# Nanobody design against a bacterial glyoxalase-family protein

The target was a bacterial protein of the glyoxalase/bleomycin resistance/dioxygenase family, possibly a single domain of it. Its site comprised a helix, the glycine-rich loop that follows it, a second loop rich in proline, and a tyrosine on a strand. All structures and outcomes described here were computed, and none was measured.

Target sequence: MPAAVGSGTLIYAKDLALLASFYRVLLSMSEVHASDELVVLRSYDGRSYDGRSLQCELIVHRIPAHIAETIVVASPPVLREDTAIKPFFSVASFVEAAAHATSMGGGVFGPQYEGPGFRITNAYDPEGNIIQLREPIDGDRIAP

Starting nanobody: EVQLVESGGGLVQAGGSLRLSCVASGIIIKDDAMAWYRQPPGNERDWVATIVRDLTFYADSVKGRFTVSRDNAKNTLYLQMNSLEPEDTATYYCWDNTNRIWGQGTLVTVSS

Computed backbone of the complex, before any changes:
């Protein structure tokens, strides 16, 4: 049976434009589709030796207006801590990621941990979704 | 019991300076993302500054005038506020973003 060839994440948004912009900038992704319902973001790990590119896909999907209007997003946002799923993303620099996240109403938690070849920190977006960020440790140019 | 207690607020003339302190007890803040927020009278709470590890970030309205810092030995967060303007009048709150804890606030009034 063939292995899975990709993965993606879908995030629901009260403010589609803001949340899509947050992830596009934080993760240095390309916007490959946009409508009033959703935005599709993609990134590539660059050229591989076998001529194929890996990609990461994130879909930001609006919450229907009648539901969205009942939602109040605080500053800082109330975190969605009762979920069983935490997406993770690799970023080039925690310094840049923290700056972007903070300027757009999100943030980072502070504590850092080490994995094999990368550092880990938790972060949150402007609507309180918790994500994990990973930063390669110096000189590690080969993606995990 | 876990507490963040702000102090150092007061009345100051425009152009003056104040240093706010936030003393933490019941937790150790050295690894936490810590922030200052302010709430002007009759308005919503605004982000002012964040410190996480040795990184600092500031709202555009305070860049160059305010400095956030931390003394880990004293478990204390600081906000040095220089060149104060009447628009800086607000209740200032210490926030531990890691543990999600607010201080009680300290009032800063900047008069013309």
């Amino acid at each position: 049976m063939p292995a899975a060839v990709g993965s993606g994440t879908l995030i629901y948004a009260k403010d589609l434009a803001l949340l899509a912009s947050f992830y596009r900038v934080l993760l240095s992704m390309s916007e490959v589709h946009a409508s009033d319902e959703l935005v599709v973001l993609r990134s590539y790990d660059g050229r591989s030796y076998d001529g194929r590119s890996l990609q990461c896909e994130l879909i930001v999907h609006r919450i229907p207006a009648h539901i969205a209007e009942t939602i109040v997003v605080a500053s800082p946002p109330v975190l969605r801590e009762d979920t069983a799923i935490k997406p993770f993303f690799s970023v080039a620099s925690f310094v840049e990621a923290a700056a972007h996240a903070t300027s757009m109403g999100g943030g980072v938690f502070g504590p850092q941990y080490e994995g094999p070849g990368f550092r880990i920190t938790n972060a949150y977006d402007p609507e309180g979704n918790i994500i994990q960020l990973r930063e390669p440790i110096d000189g590690d140019r080969i993606a995990p | 019991e876990v507490q963040l207690v702000e102090s150092g607020g007061g009345l100051v003339q425009a152009g003056g300076s104040l240093r706010l302190s936030c003393v933490a007890s019941g937790i150790i803040i050295k690894d936490d993302a810590m922030a200052w927020y302010r709430q002007p009278p009759g308005n919503e709470r605004d982000w002012v500054a964040t410190i996480v590890r040795d990184l600092t970030f500031y709202a555009d309205s305070v860049k160059g005038r305010f400095t956030v810092s931390r003394d880990n030995a004293k478990n204390t967060l600081y906000l040095q506020m220089n060149s104060l303007e009447p628009e800086d009048t607000a209740t200032y709150y210490c926030w531990d973003n890691t543990n999600r804890i607010w201080g009680q606030g300290t009032l800063v009034t900047v008069s013309s």

Numbering is sequential along each chain and follows no antibody scheme. At the start, the binder's CDR2 lay against the target's helix (Phe94 to Ser103). CDR1 and CDR3 met the following loop around target Phe109, while CDR3 and the framework covered target Pro76. Each step was made on, and compared with, the best design so far, called the working design.

## CDR3 and the target's loops

Step 1, T98Y, made predicted binding much stronger. Thr98 in CDR3 had hydrogen bonded to the backbone of target Phe109 and rested on Pro111. Tyrosine gave up that bond but packed against both residues, while binder Val52 lost contact with target Gly110. A broad ring probably suited this aromatic and proline surface better than a small polar side chain. The change was carried forward.

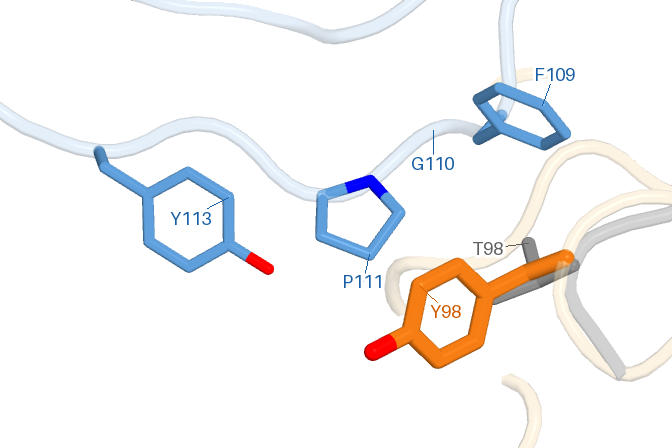
T98Y beside target Phe109, Gly110, Pro111 and Tyr113, with the old side chain gray, the new one orange and target residues blue. Dashes in these pictures mark polar contacts in a single prediction; the description keeps to bonds found in a majority of the models.

With A33R + Y98E + R100G in step 2, predicted affinity fell sharply, and no reliable pose emerged. Binder Ala33 had shared a backbone hydrogen bond with target Phe109, where arginine may have been too bulky. Glutamate replaced the newly gained ring with a charge, and glycine removed the arginine that had reached target Pro77 and Leu79. Any of these could have been responsible.

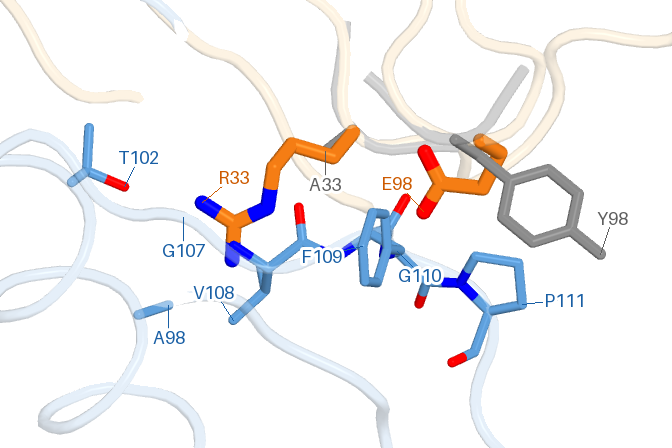
A33R and Y98E laid onto the earlier pose, near target Thr102, Val108, Phe109 and Pro111.

Step 3, T50V + N97R + R100Y, ranked far lower, again without a dependable pose. Binder Thr50 had only grazed target Thr102, but the two CDR3 residues had made specific hydrogen bonds: Asn97 to target Tyr124 and the Val108 backbone, and Arg100 to the Pro77 backbone. Their replacements may have been unable to reproduce that geometry.

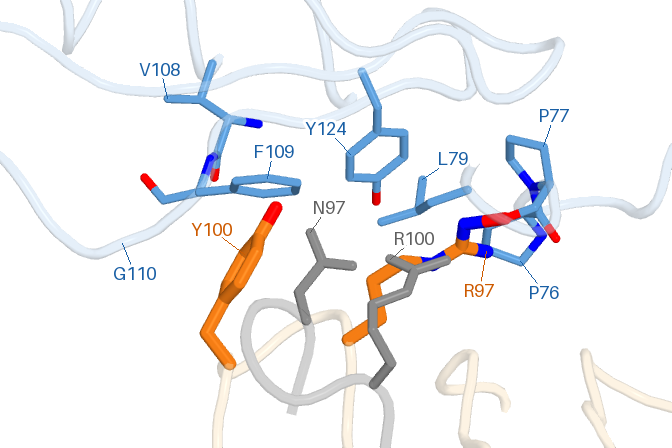
N97R and R100Y with target Pro76, Pro77, Leu79, Val108 and Tyr124.

## CDR1 and CDR2 along the helix

Step 4, D32W + D54Y + F57L, was predicted to bind more tightly and became the working design. Asp32 in CDR1 had only skimmed the target's Phe109 loop. Tryptophan bridged helix and loop, packing on target Phe94, Ala98, Val108, Phe109 and Gly110 and hydrogen bonding to the Val108 backbone. In CDR2, Tyr54 brushed target Pro144, where aspartate had made no lasting contact. Leu57 lay on target Ala99 and His100, whereas phenylalanine had covered Ala98, Ala99 and Thr102.

The pose also shifted. Binder Ala33 let go of target Phe109, and binder Tyr37 left target Pro76 to bond with the Thr102 backbone. Binder Trp47 and Thr50 gained packing on the helix. The tryptophan's contacts were the most extensive, but this step alone could not apportion credit.

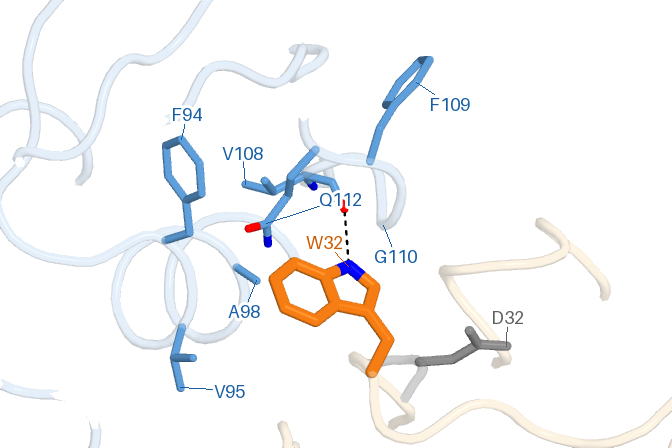
D32W among target Phe94, Ala98, Val108, Phe109 and Gly110, with the old binder laid onto the new pose.

W32N, in step 5, left predicted binding far weaker. Asparagine kept no steady contact with the target, so both the ring's packing and its hydrogen bond disappeared. Binder Arg100 gained a bond to target Tyr124, and binder Trp102 traded its bond to the target's Ser75 backbone for packing on Pro76, but these did not compensate. This single change showed how much the working design relied on Trp32.

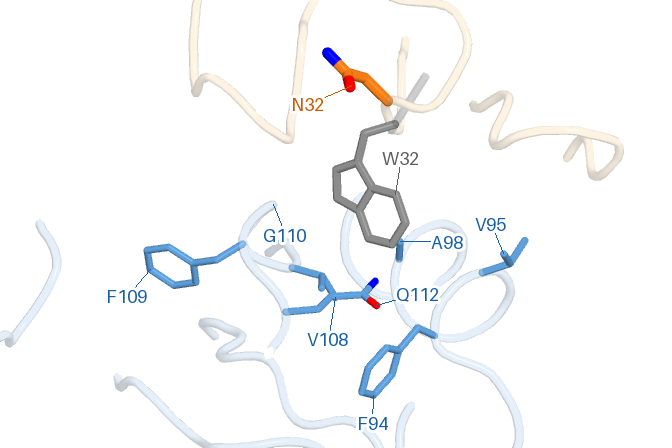
W32N facing target Phe94, Ala98, Val108 and Phe109.

In step 6, A35G + V52P + W95Q ranked far lower and could not be placed with confidence. Binder Ala35 had hardly met the target, but Val52 had packed on target Val95, Ala98 and Ala99, and binder Trp95 on target Pro76. Proline may have distorted CDR2, glycine may have loosened the fold, and glutamine offered the target's proline no ring to rest against.

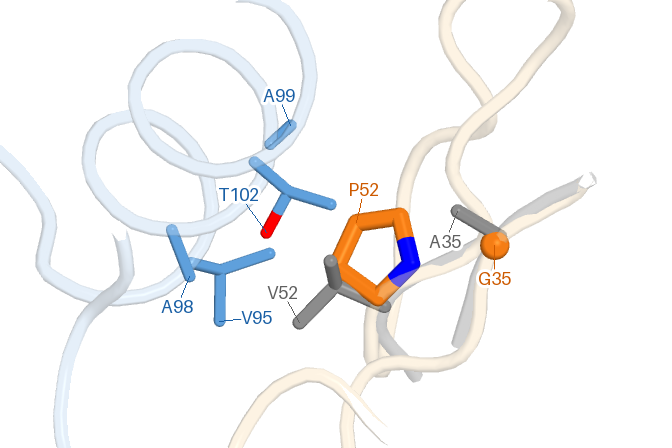
V52P and A35G laid onto the earlier pose, beside target Val95, Ala98, Ala99 and Thr102.

Predicted affinity also fell steeply with W32L in step 7. Like asparagine, leucine held no steady target contact, and binder Trp102 again lost its bond to target Ser75. Hydrophobicity alone was evidently insufficient. The position seemed to need the reach and flat face of the indole, and perhaps its hydrogen bond donor.

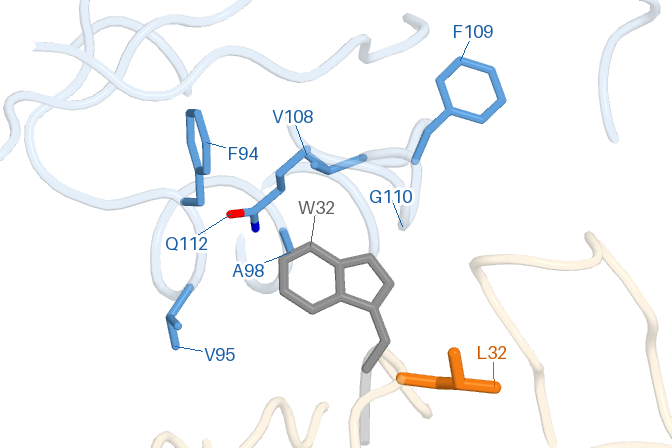
W32L facing target Phe94, Ala98, Val108 and Phe109.

Step 8, R53W + L55V + L57Y, was predicted to bind much more weakly. All three CDR2 positions lost contact with the helix. Trp53 failed to keep the arginine's packing on target Val95, the shorter Val55 kept Val95 but lost Glu96, and Tyr57 kept Ala99 but lost His100. Binder Thr50 also came off target Ala99, although binder Arg100 gained target Phe109. The thinner coverage of the helix plausibly explained the decline.

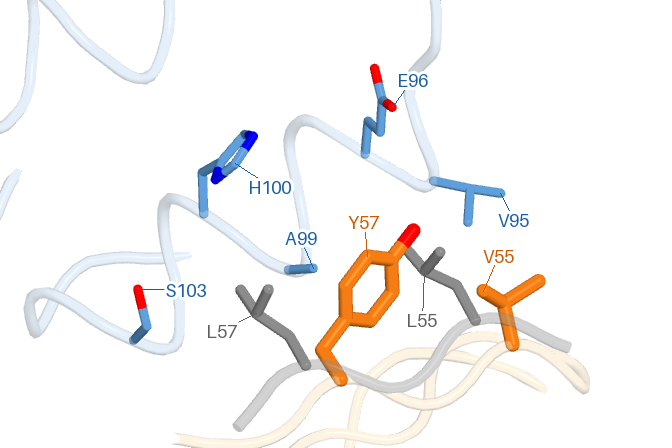
L57Y and L55V along target Val95, Glu96, Ala99 and His100.

## Between the helix face and Tyr124

V52W + Y54M + N97Y ranked far lower in step 9, with no trustworthy pose. Tryptophan may have been too large for binder Val52's place against the helix, and tyrosine replaced the doubly hydrogen-bonded Asn97. Binder Tyr54 had only a faint contact with target Pro144 to lose.

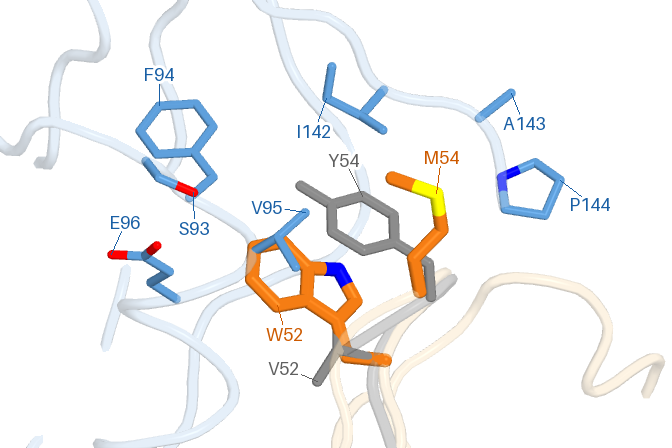
V52W and Y54M laid onto the earlier pose, near target Phe94, Val95, Glu96 and Pro144.

Step 10 made N97W alone, and predicted binding was much weaker. No convincing pose remained. The asparagine's compact amide had linked the target's Val108 backbone to Tyr124, and a bulky indole probably could neither fit there nor make both bonds. The earlier variants with arginine or tyrosine at this position were consistent with that reading.

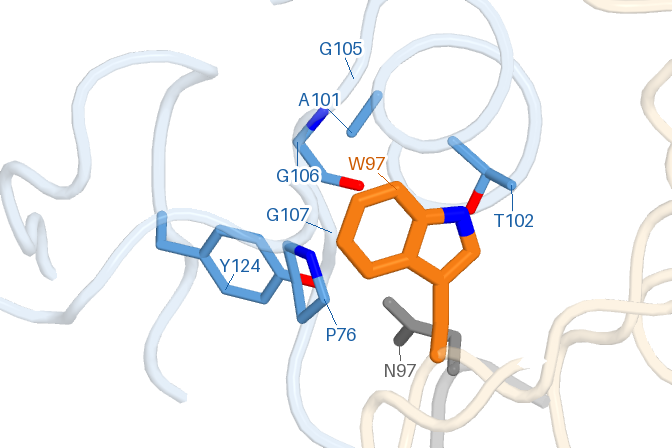
N97W laid onto the earlier pose, among target Thr102, Gly105, Gly106, Gly107 and Tyr124.

With T50F in step 11, predicted affinity dropped heavily and the pose became uncertain. Since the shift in step 4, binder Thr50 had packed on target Ala99 and Thr102. These short side chains let the helix sit close to the binder, probably leaving no room for a phenyl ring.

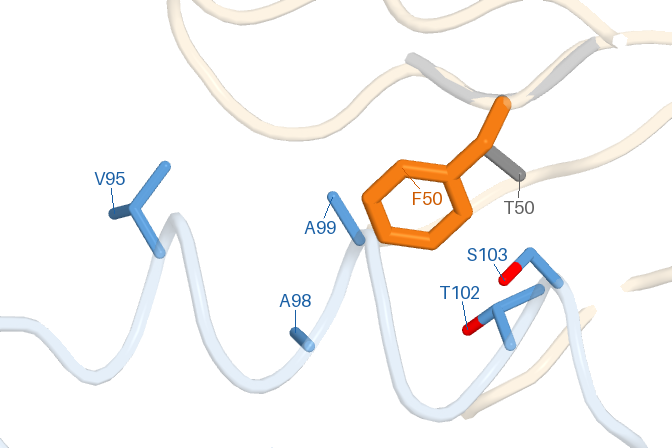
T50F laid onto the earlier pose, against target Ala98, Ala99, Thr102 and Ser103.

Step 12, A33F + T50F + N97L, ranked far lower and likewise gave no reliable pose. It included T50F, which had been damaging by itself. It also added a ring where binder Ala33 had lightly touched target Ala98 and Thr102, and removed the hydrogen-bonding amide of Asn97. The separate cost of those two changes remained unknown.

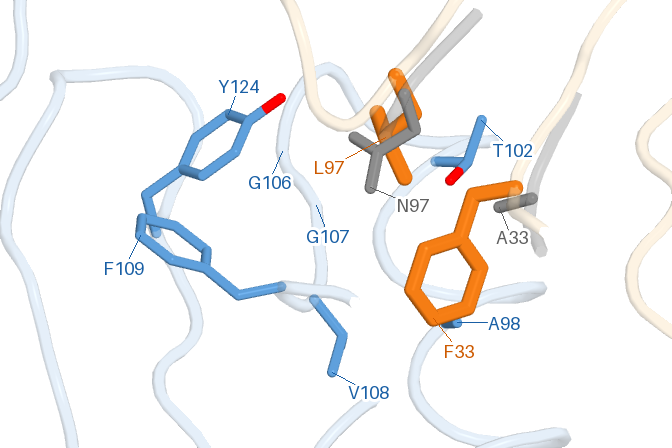
N97L and A33F laid onto the earlier pose, near target Ala98, Thr102, Val108 and Tyr124.

## The edges of the site

In step 13, A35V + L57F + R100K was predicted to bind far more weakly, without a settled pose. Binder Arg100 had packed on target Pro76, Leu79 and Tyr124 and bonded to the Pro77 backbone. Lysine kept the charge but lacked the flat guanidinium group. Valine added bulk near target Thr102, and Phe57 restored a residue that had been accommodated before the pose shifted. The contacts did not single out a cause.

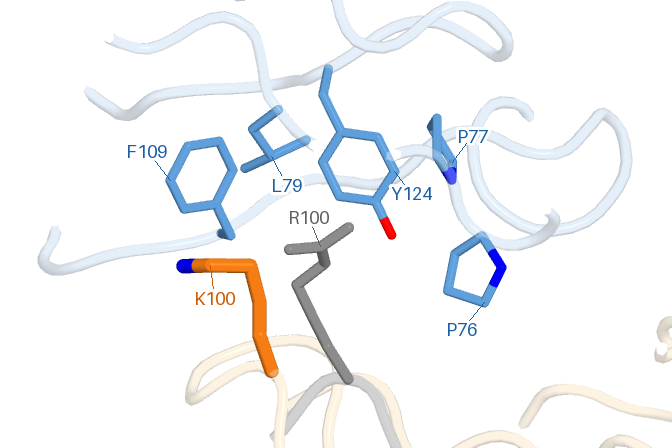
R100K with target Pro76, Pro77, Leu79, Phe109 and Tyr124.

Predicted binding was much weaker for R53S + Y54F + Y98R in step 14, and its placement was unreliable. Serine was probably too short to replace binder Arg53 on target Val95, while Y54F only removed a hydroxyl at the rim. Y98R took away the ring that now lay on target Gly110 and Pro111, a likely but unproven contributor.

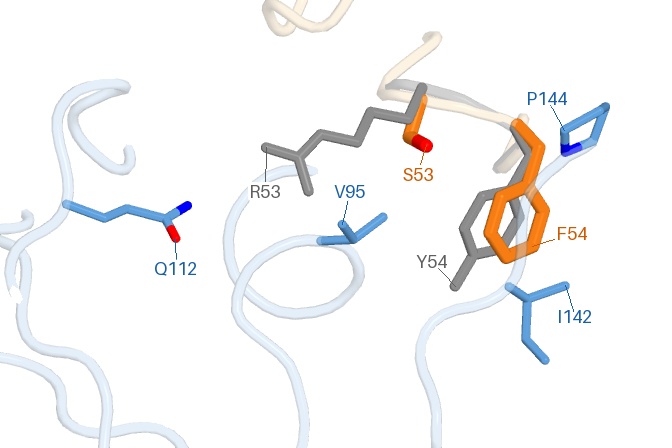
R53S and Y54F laid onto the earlier pose, near target Val95, Gln112, Ile142 and Pro144.

Step 15, L55E, ranked far lower. Binder Leu55 had packed on target Val95 and Glu96. Glutamate kept only Val95 and sat near target Glu135, which suggested charge repulsion. The pose shifted: binder Trp32 lost target Phe94, Ala98 and its bond to Val108, moving onto Pro111. Binder Ala33 regained its backbone bond to target Phe109 and binder Trp47 picked up target Ala99, but neither made up the loss.

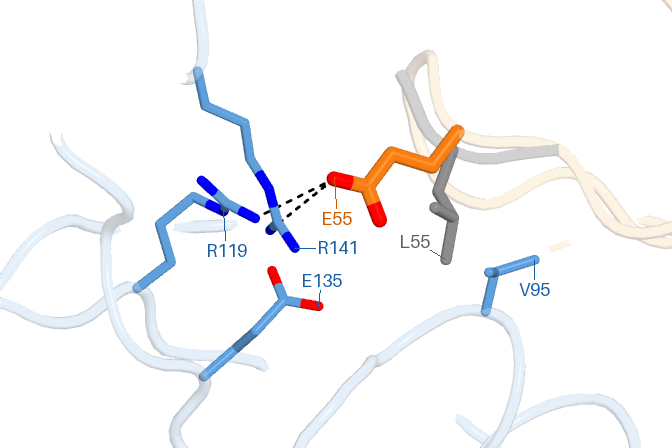
L55E near target Val95, Arg119, Glu135 and Arg141, with the old binder laid onto the new pose.

## The resulting interface

The best design was that of step 4, carrying D32W + D54Y + F57L + T98Y. It ranked far higher than the start, and its interface was predicted with confidence.

Final nanobody: EVQLVESGGGLVQAGGSLRLSCVASGIIIKDWAMAWYRQPPGNERDWVATIVRYLTLYADSVKGRFTVSRDNAKNTLYLQMNSLEPEDTATYYCWDNYNRIWGQGTLVTVSS

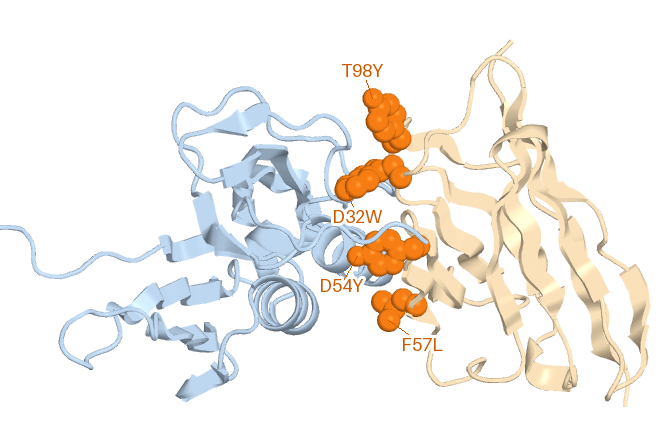
The whole final complex, with the target pale blue, the binder pale orange and the side chains that differ from the start as orange spheres.

The predictions favored two aromatic anchors on the binder: Trp32 between the target's helix and Phe109 loop, and Tyr98 over target Gly110 and Pro111. They also favored a compact hydrogen-bonding residue, Asn97, linking target Val108 and Tyr124. Single changes supported all three.

Along the target's helix, the preferred binder surface was a small Thr50 beside aliphatic Val52, Leu55 and Leu57, with Arg53 on target Val95. Binder Trp95 and Arg100 covered the Pro76 loop, with framework Tyr37, Trp47 and Trp102 completing the contact. Of these residues, only Thr50 and Leu55 were varied alone, so the others' importance was less certain.

The predictions argued against shrinking binder position 32, placing large rings at 50 or 97, and putting a negative charge at 55 near target Glu135.